The starting design was a 65-residue minibinder that laid two helices against a largely helical surface of its target, a homing endonuclease LAGLIDADG domain-containing protein from the Patescibacteria group. Every structure and binding outcome described here was computed, and none was measured.

Target sequence: MVSADYIVGLTDGEGCFYVNLRPDATPRSKQSAVETHFYLKLRDDHLDLLKEVKEAFGCGAIYYQKERRQNHSPCYRFGINSQKDVQEVLIPFFEEHPLRGPKQVSFLLFKQIAKMVFTKEHLTSEGLEKIRRLKLTMNHRARPVREIRSPGGNVTKP

Starting binder: QPLTFDQLEDLFIELYLEFMDLAAKSAGNGEAKEAAEQMAIDLMLAFAAFYQRNKKEYKEEYKKQ

Folding the sequences together gives this model.
């Protein structure tokens, strides 16, 4: 049976608190300009473990990703992606069960961004710029490729 | 007037950003830059510890929103 402390340890090692910022000018996309996600990606021999993690959270989804590159095993990814589940399940879980490694700071910054999305602060220029500043500090040792055009390398650490 | 936990959290985040901005402005002085970054990290961890000691009250404020 997977305990809360087990999930904390797994997240310290394998977890990712991910914020995606979309450049967006359409009215529909403005409400989705900031996405908040939590991921655990493990090799395919860990599917039963991810099912236990999903049961423990009571939400989220598990995705299969087949790798075709040499020396790469297929993976499963557990994700909590909806704003509702992030706000009502994910954030309270790690507030009650704090991370013990460097990702604790990542979580706190992620929580602040998620709060700003919940309160609609991201719909103002000022709020969106604050979120951009916070996100940039979350990955101070790495640069995300998908969020910065033509950076000098891939980001592999969240 | 006592601050709510939300207001206190917002103050900690603003201070975090101020120290990170100070770090960015300290280009050319690596010790000052690292000290400002470490202060920002320590501030966030101190607030997390404060939250843990008071989380029952904080969760009740959140429900009232």
């Amino acid at each position: 049976m997977v305990s809360a402390d087990y999930i904390v340890g797994l997240t310290d090692g394998e977890g990712c608190f991910y914020v995606n910022l979309r450049p967006d000018a359409t009215p529909r996309s403005k409400q989705s300009a900031v996405e908040t996600h939590f991921y655990l990606k493990l090799r395919d021999d860990h599917l039963d473990l991810l099912k236990e993690v999903k049961e423990a959270f009571g939400c989220g989804a598990i995705y299969y990703q087949k790798e075709r590159r040499q020396n790469h095993s297929p993976c499963y990814r557990f994700g909590i992606n909806s704003q509702k589940d992030v706000q009502e399940v994910l954030i309270p879980f790690f507030e009650e069960h704090p991370l013990r490694g460097p990702k604790q700071v990542s979580f706190l910054l992620f929580k602040q961004i998620a709060k700003m999305v919940f309160t609609k602060e991201h719909l103002t220029s000022e709020g969106l710029e604050k979120i951009r500043r916070l996100k940039l500090t979350m990955n101070h040792r790495a640069r995300p490729v998908r969020e910065i055009r033509s950076p000098g390398g891939n980001v592999t650490k969240p | 007037q006592p601050l709510t936990f939300d207001q206190l959290e917002d103050l900690f985040i603003e201070l975090y950003l101020e120290f990170m901005d100070l770090a960015a402005k300290s280009a050319g002085n690596g010790e000052a830059k690292e000290a400002a970054e470490q202060m920002a990290i320590d501030l966030m961890l101190a607030f997390a510890a404060f939250y843990q000691r008071n989380k029952k009250e904080y969760k009740e404020e959140y429900k009232k929103q």

On binder helix 1, D6, E9, D10 and E14 formed salt bridges with a group of target lysines, K111, K115 and K130, while I13, Y16, L17 and M20 packed against the neighboring surface. On helix 2, M44, L45 and A48 covered target Q104, V105 and L108, and K55 and K59 paired with target E96. Each mutant of the binder was compared with its parent, the best design up to that point.

The first mutant was L17Y+Y58Q. L17 lay against target K130, R133 and L134, whereas Y58 had no steady partner. The pair was predicted to destabilize the complex, and the binder could not be placed reliably. A tyrosine ring may fit poorly where leucine met a target leucine and the hydrocarbon stems of two basic residues.

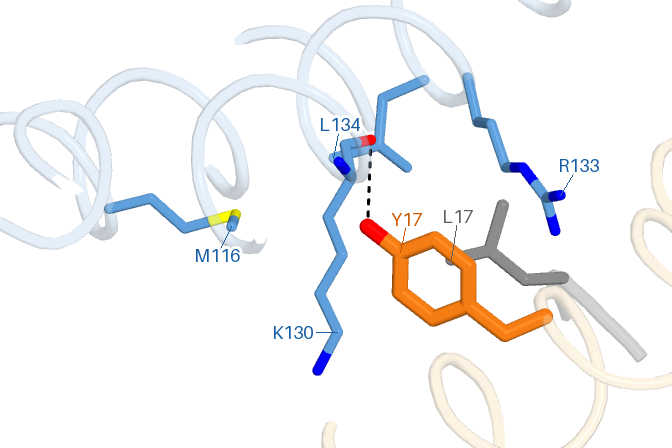
L17Y beside target K130, R133 and L134, with the old side chain gray, the new one orange and target residues blue. Throughout, dashed lines are the polar contacts of just the one model drawn; some don't hold up in repeat predictions, and the text doesn't count them.

E9Y+Q52L replaced a glutamate that bridged target K111 and K115, and a glutamine that touched target P98 and hydrogen-bonded to the E95 backbone. The mutant was inferior by the score. In a shifted pose, Y9 packed against target L108 and K111 and bonded to the backbone of L108 and Q112, while L52 met target P98 and R100. The salt bridges of binder D6 and E14 also disappeared, and the new contacts apparently did not repay the lost charge pairing.

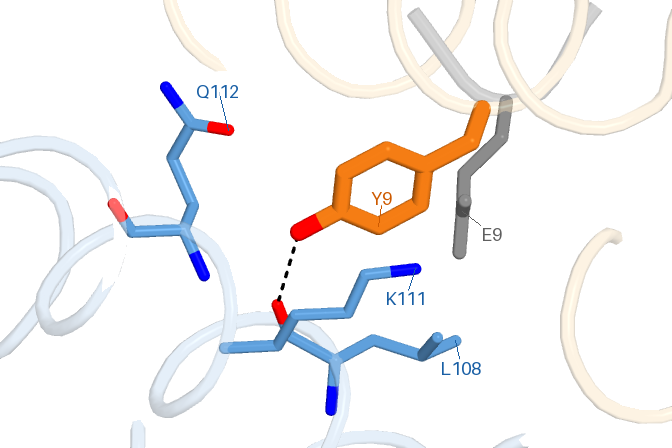
E9Y near target L108, K111 and Q112, with the parent laid onto the new pose.

E9A+L17F altered both the lysine-bridging glutamate and the leucine beside target L134. It was predicted to destabilize the complex greatly, and no dependable pose emerged. Alanine cannot form a salt bridge and phenylalanine may crowd the leucine's site, so either could have been responsible.

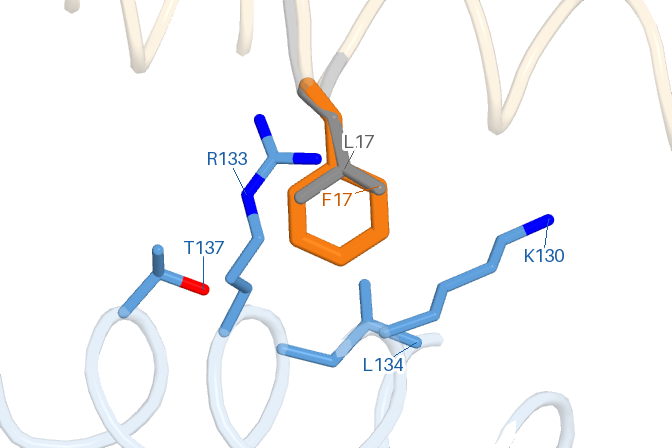
L17F laid onto the parent's pose, near target K130, R133, L134 and T137.

In D6Y+I13H, the original aspartate paired with target K115 and the isoleucine rested on target Q112. This mutant was far inferior by the score, with an uncertain binding mode. Losing a charge pair while putting a polar ring into a packed position was a plausible cause.

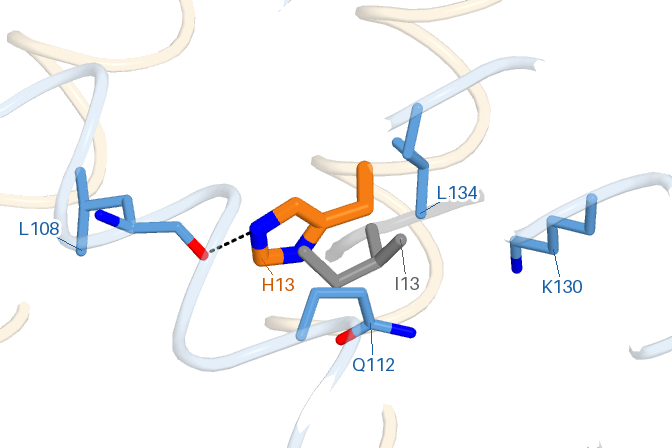
I13H among target L108, Q112, K130 and L134.

E9D+I41K shortened the acid that reached target K111 and K115 and put a charge where isoleucine grazed target V105. The prediction was a destabilized complex, without a trustworthy pose. Aspartate may have lacked the reach, or lysine may have been unwelcome beside a nonpolar valine.

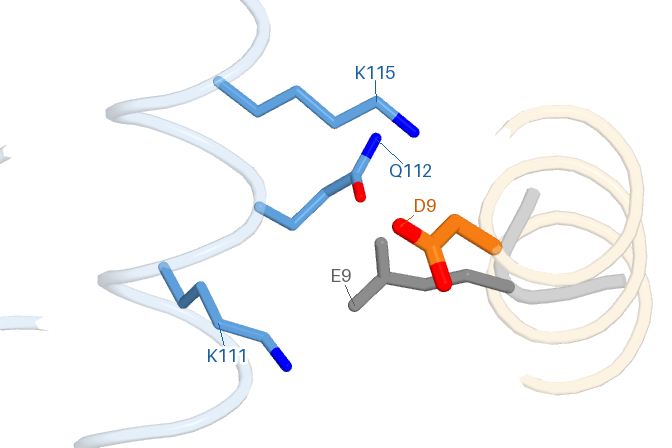
E9D laid onto the parent's pose, near target K111, Q112 and K115.

D10H+L17V exchanged another partner of target K115, along with the leucine that contacted target K130, R133 and L134. By the score it was inferior, and its placement was unresolved. Valine is shorter than leucine and less favorable in a helix, although the missing acid could equally have mattered.

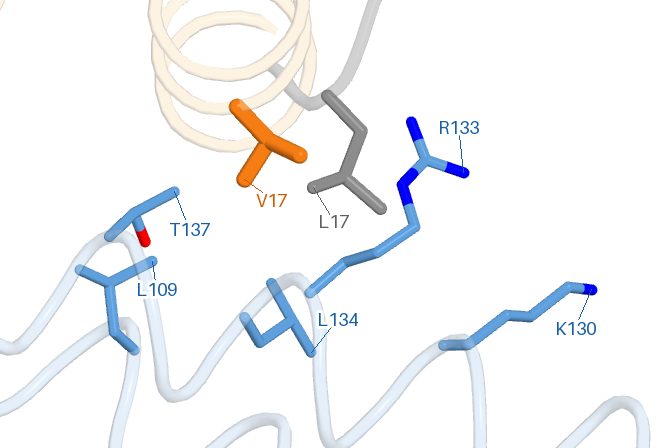
L17V near target L109, K130, R133 and L134.

E18K+K55R combined a position without steady contacts and one that paired with target E96. The score was essentially unchanged, and the parent was kept. K18 stayed clear of the target and R55 preserved the salt bridge, suggesting that either basic side chain served at 55.

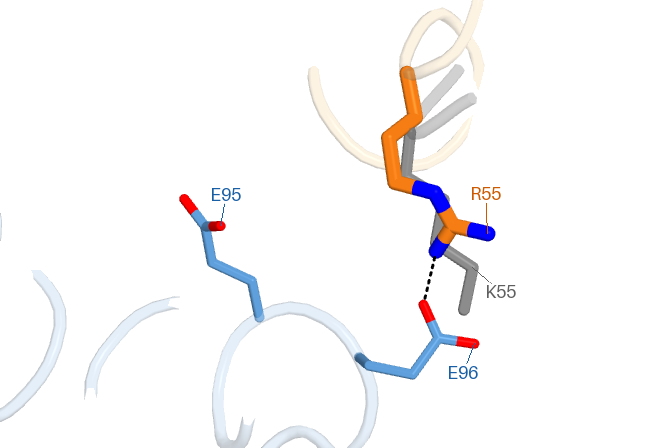
K55R beside target E95 and E96.

D10Y+Q52R replaced the aspartate facing target K115 and the glutamine bonded to the target's E95 backbone. It scored about level with the parent and was not retained. Y10 only brushed target K130, while R52 kept the contact with target P98 and bonded to the L99 backbone, close to the like-charged R100. Gains and losses may have canceled, and the acid at 10 appeared dispensable in this setting.

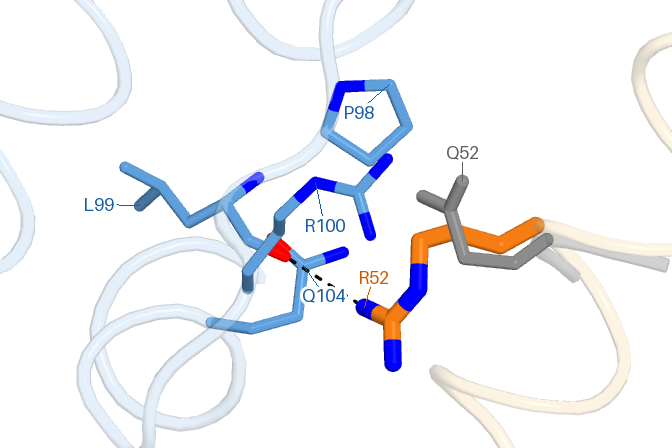
Q52R near target P98, L99 and R100, with the parent laid onto the new pose.

E9Q+L17Q put neutral amides in place of the acid between target K111 and K115 and the leucine against target L134. A large destabilization was predicted, and no clear pose was found. Glutamine roughly preserves size at both positions, which pointed to the loss of charge, nonpolar character or both.

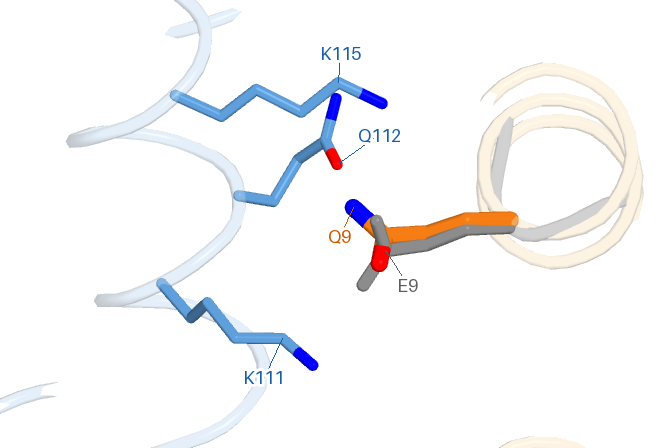
E9Q laid onto the parent's pose, near target K111, Q112 and K115.

L17E+K59A made the same leucine acidic and removed a lysine paired with target E96. The mutant was far inferior by the score and could not be positioned with confidence. Although target K130 and R133 are positive, position 17 probably needed to cover their nonpolar stems and L134. The lost salt bridge may have added to the cost.

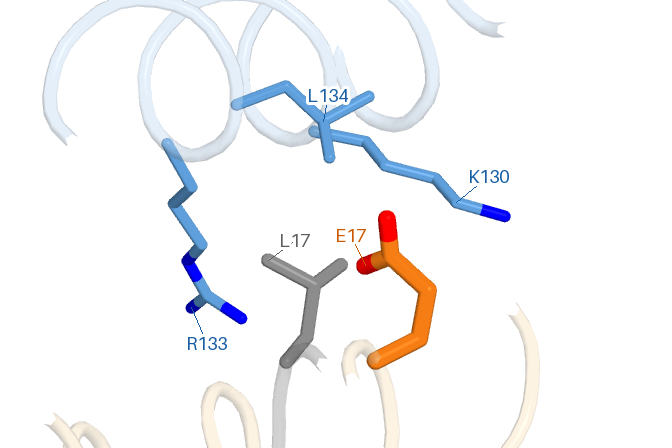
L17E beside target K130, R133 and L134.

E37R+Y62K lay at the margins, where E37 had no steady contact and Y62 skimmed target Q87. It was predicted to stabilize the complex and became the parent. R37 just reached target R141, and K62 had no lasting partner. Binder A48 switched from target L108 to Q104, and binder D6 and E9 lost their bridges to target K115. These contacts did not explain the gain.

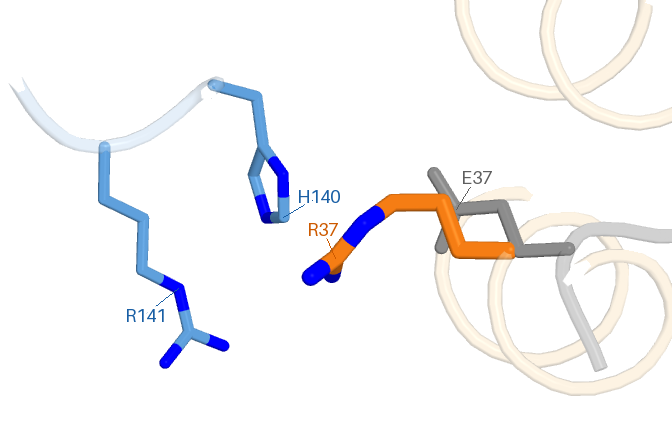
E37R near target H140 and R141.

On this parent, L17Y+I41F introduced rings at the leucine beside target K130, R133 and L134 and at the isoleucine bordering target V105. It was predicted to destabilize the complex severely, leaving the pose in doubt. Tyrosine at 17 had now fared poorly with different companions, consistent with a site ill suited to a ring.

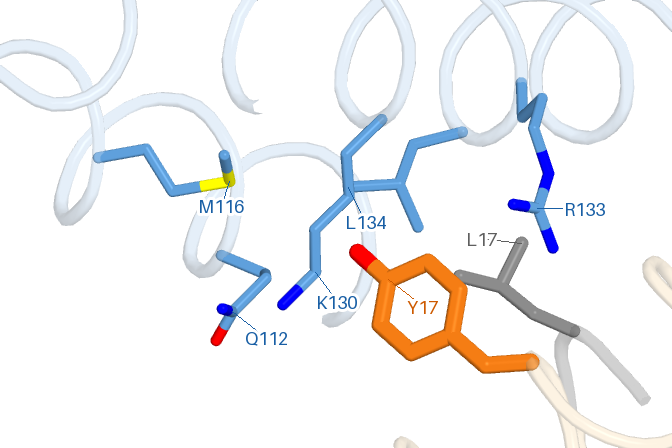
L17Y among target Q112, M116, K130, R133 and L134.

L45V+A48L redistributed bulk on helix 2, where L45 covered target Q104 and V105 and A48 touched Q104. Predicted stability hardly changed, and the parent stood. V45 made only slight contact with target V105, but L48 reached target Q104 and L108, and binder F47 also met L108. Packing gained at one turn of the helix may have offset that lost at the other.

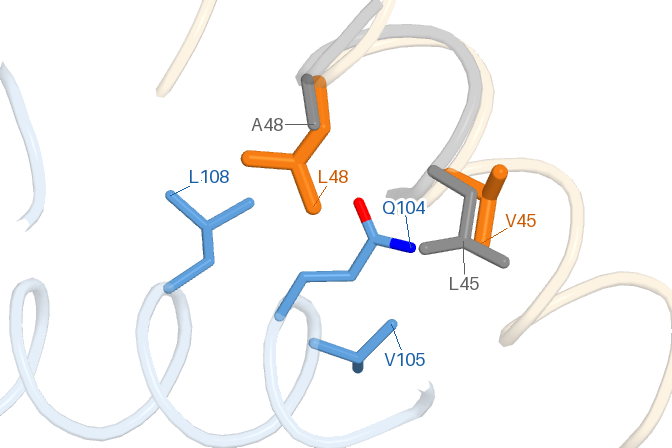
L45V and A48L against target Q104, V105 and L108.

R37Q+K59R changed the arginine at the edge of target R141 and a lysine bridged to target E96. The mutant was comparable by the score and was set aside. Q37 had no steady partner and R59 maintained the bridge, so the charge at 59 seemed to matter more than its exact shape.

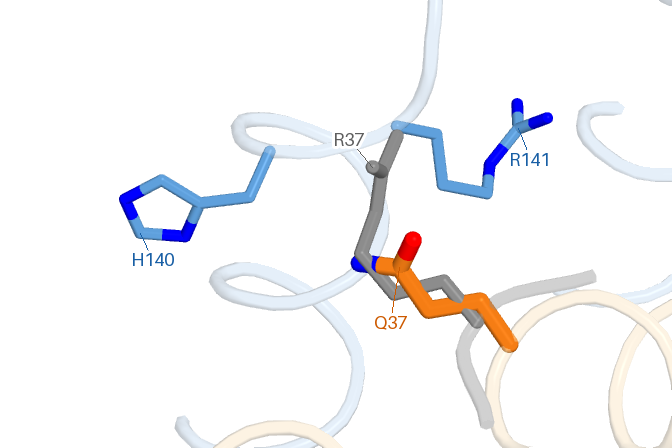
R37Q near target H140 and R141.

E14D+R37Q shortened the acid paired with target K130 and again replaced the arginine near target R141. Superior by the score, it became the parent. D14 kept its bridge and Q37 remained free, while binder E9 regained target K115 and binder Y16 packed against target L134. The shorter acid may have seated helix 1 better, since R37Q had brought no gain alongside K59R, but E14D was never tested alone.

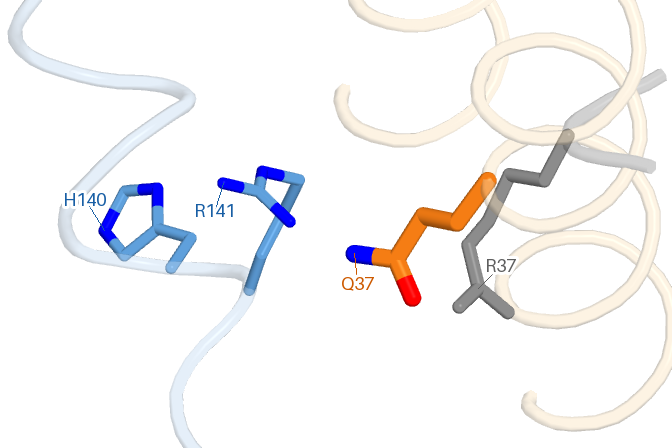
R37Q with target H140 and R141.

I13T+Y51V placed smaller side chains where isoleucine lay on target Q112 and tyrosine on target E95. The pair was predicted to stabilize the complex and was carried forward. T13 touched both Q112 and L134 of the target. V51 had no steady contact, but binder Y58 now hydrogen-bonded to target E95, and binder D6 and A48 recovered target K115 and L108, respectively. Reduced bulk at either position may have let the helices settle more favorably.

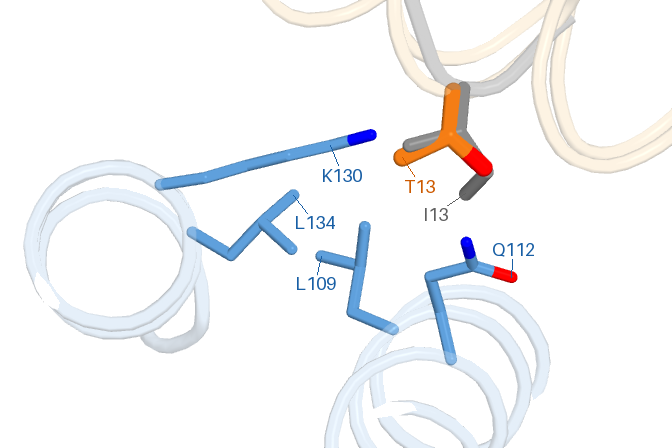
I13T among target L109, Q112, K130 and L134.

M20F+S26N replaced a methionine resting on target T137 and a serine without steady contacts. The mutant was far inferior by the score. F20 still met target T137 and binder T13 gained a hydrogen bond to target Q112, but target E95 lost its contacts with binder Y58 and lay near the like charge of binder E9. The rigid ring may have disturbed the fit, though the contacts only partly explained so large a loss.

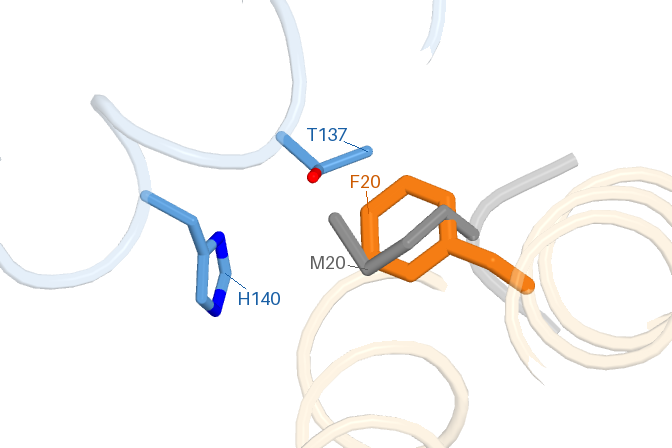
M20F beside target T137 and H140.

The best design overall was therefore the one obtained with I13T+Y51V. It differed from the start by I13T+E14D+E37Q+Y51V+Y62K, was far superior to it by the score, and had a confidently predicted interface.

Final binder: QPLTFDQLEDLFTDLYLEFMDLAAKSAGNGEAKEAAQQMAIDLMLAFAAFVQRNKKEYKEEKKKQ

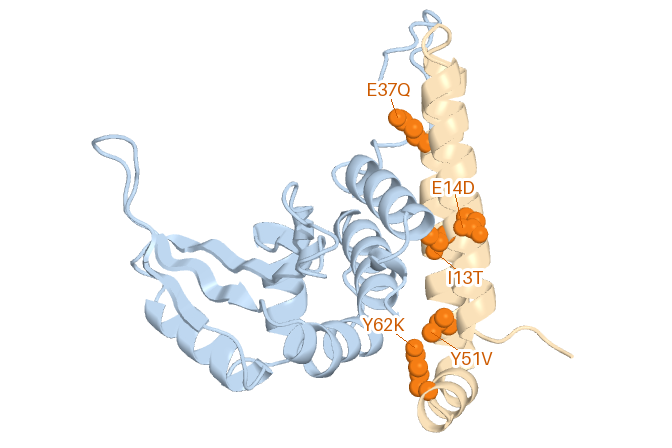
The final complex, with the target pale blue, the binder pale orange and side chains that differ from the start as orange spheres.

Against this target, the predictions favored a nonpolar center bordered by complementary charges. On helix 1, that meant leucine at 17, tyrosine at 16 packing against target L109, L134 and T137 and hydrogen-bonding to T137, flexible methionine at 20, and a compact residue such as threonine at 13. Acids at 6, 9, 10, 14 and 21 faced target K111, K115, K130 and R133. On helix 2, nonpolar side chains at 44, 45 and 48 covered target Q104, V105 and L108, Q52 and Y58 hydrogen-bonded to target E95, and lysine or arginine at 55 and 59 met target E96. The predictions disfavored every mutant that replaced L17 or E9, as well as those with a ring at 13 or 20, although each of these replacements was made together with another.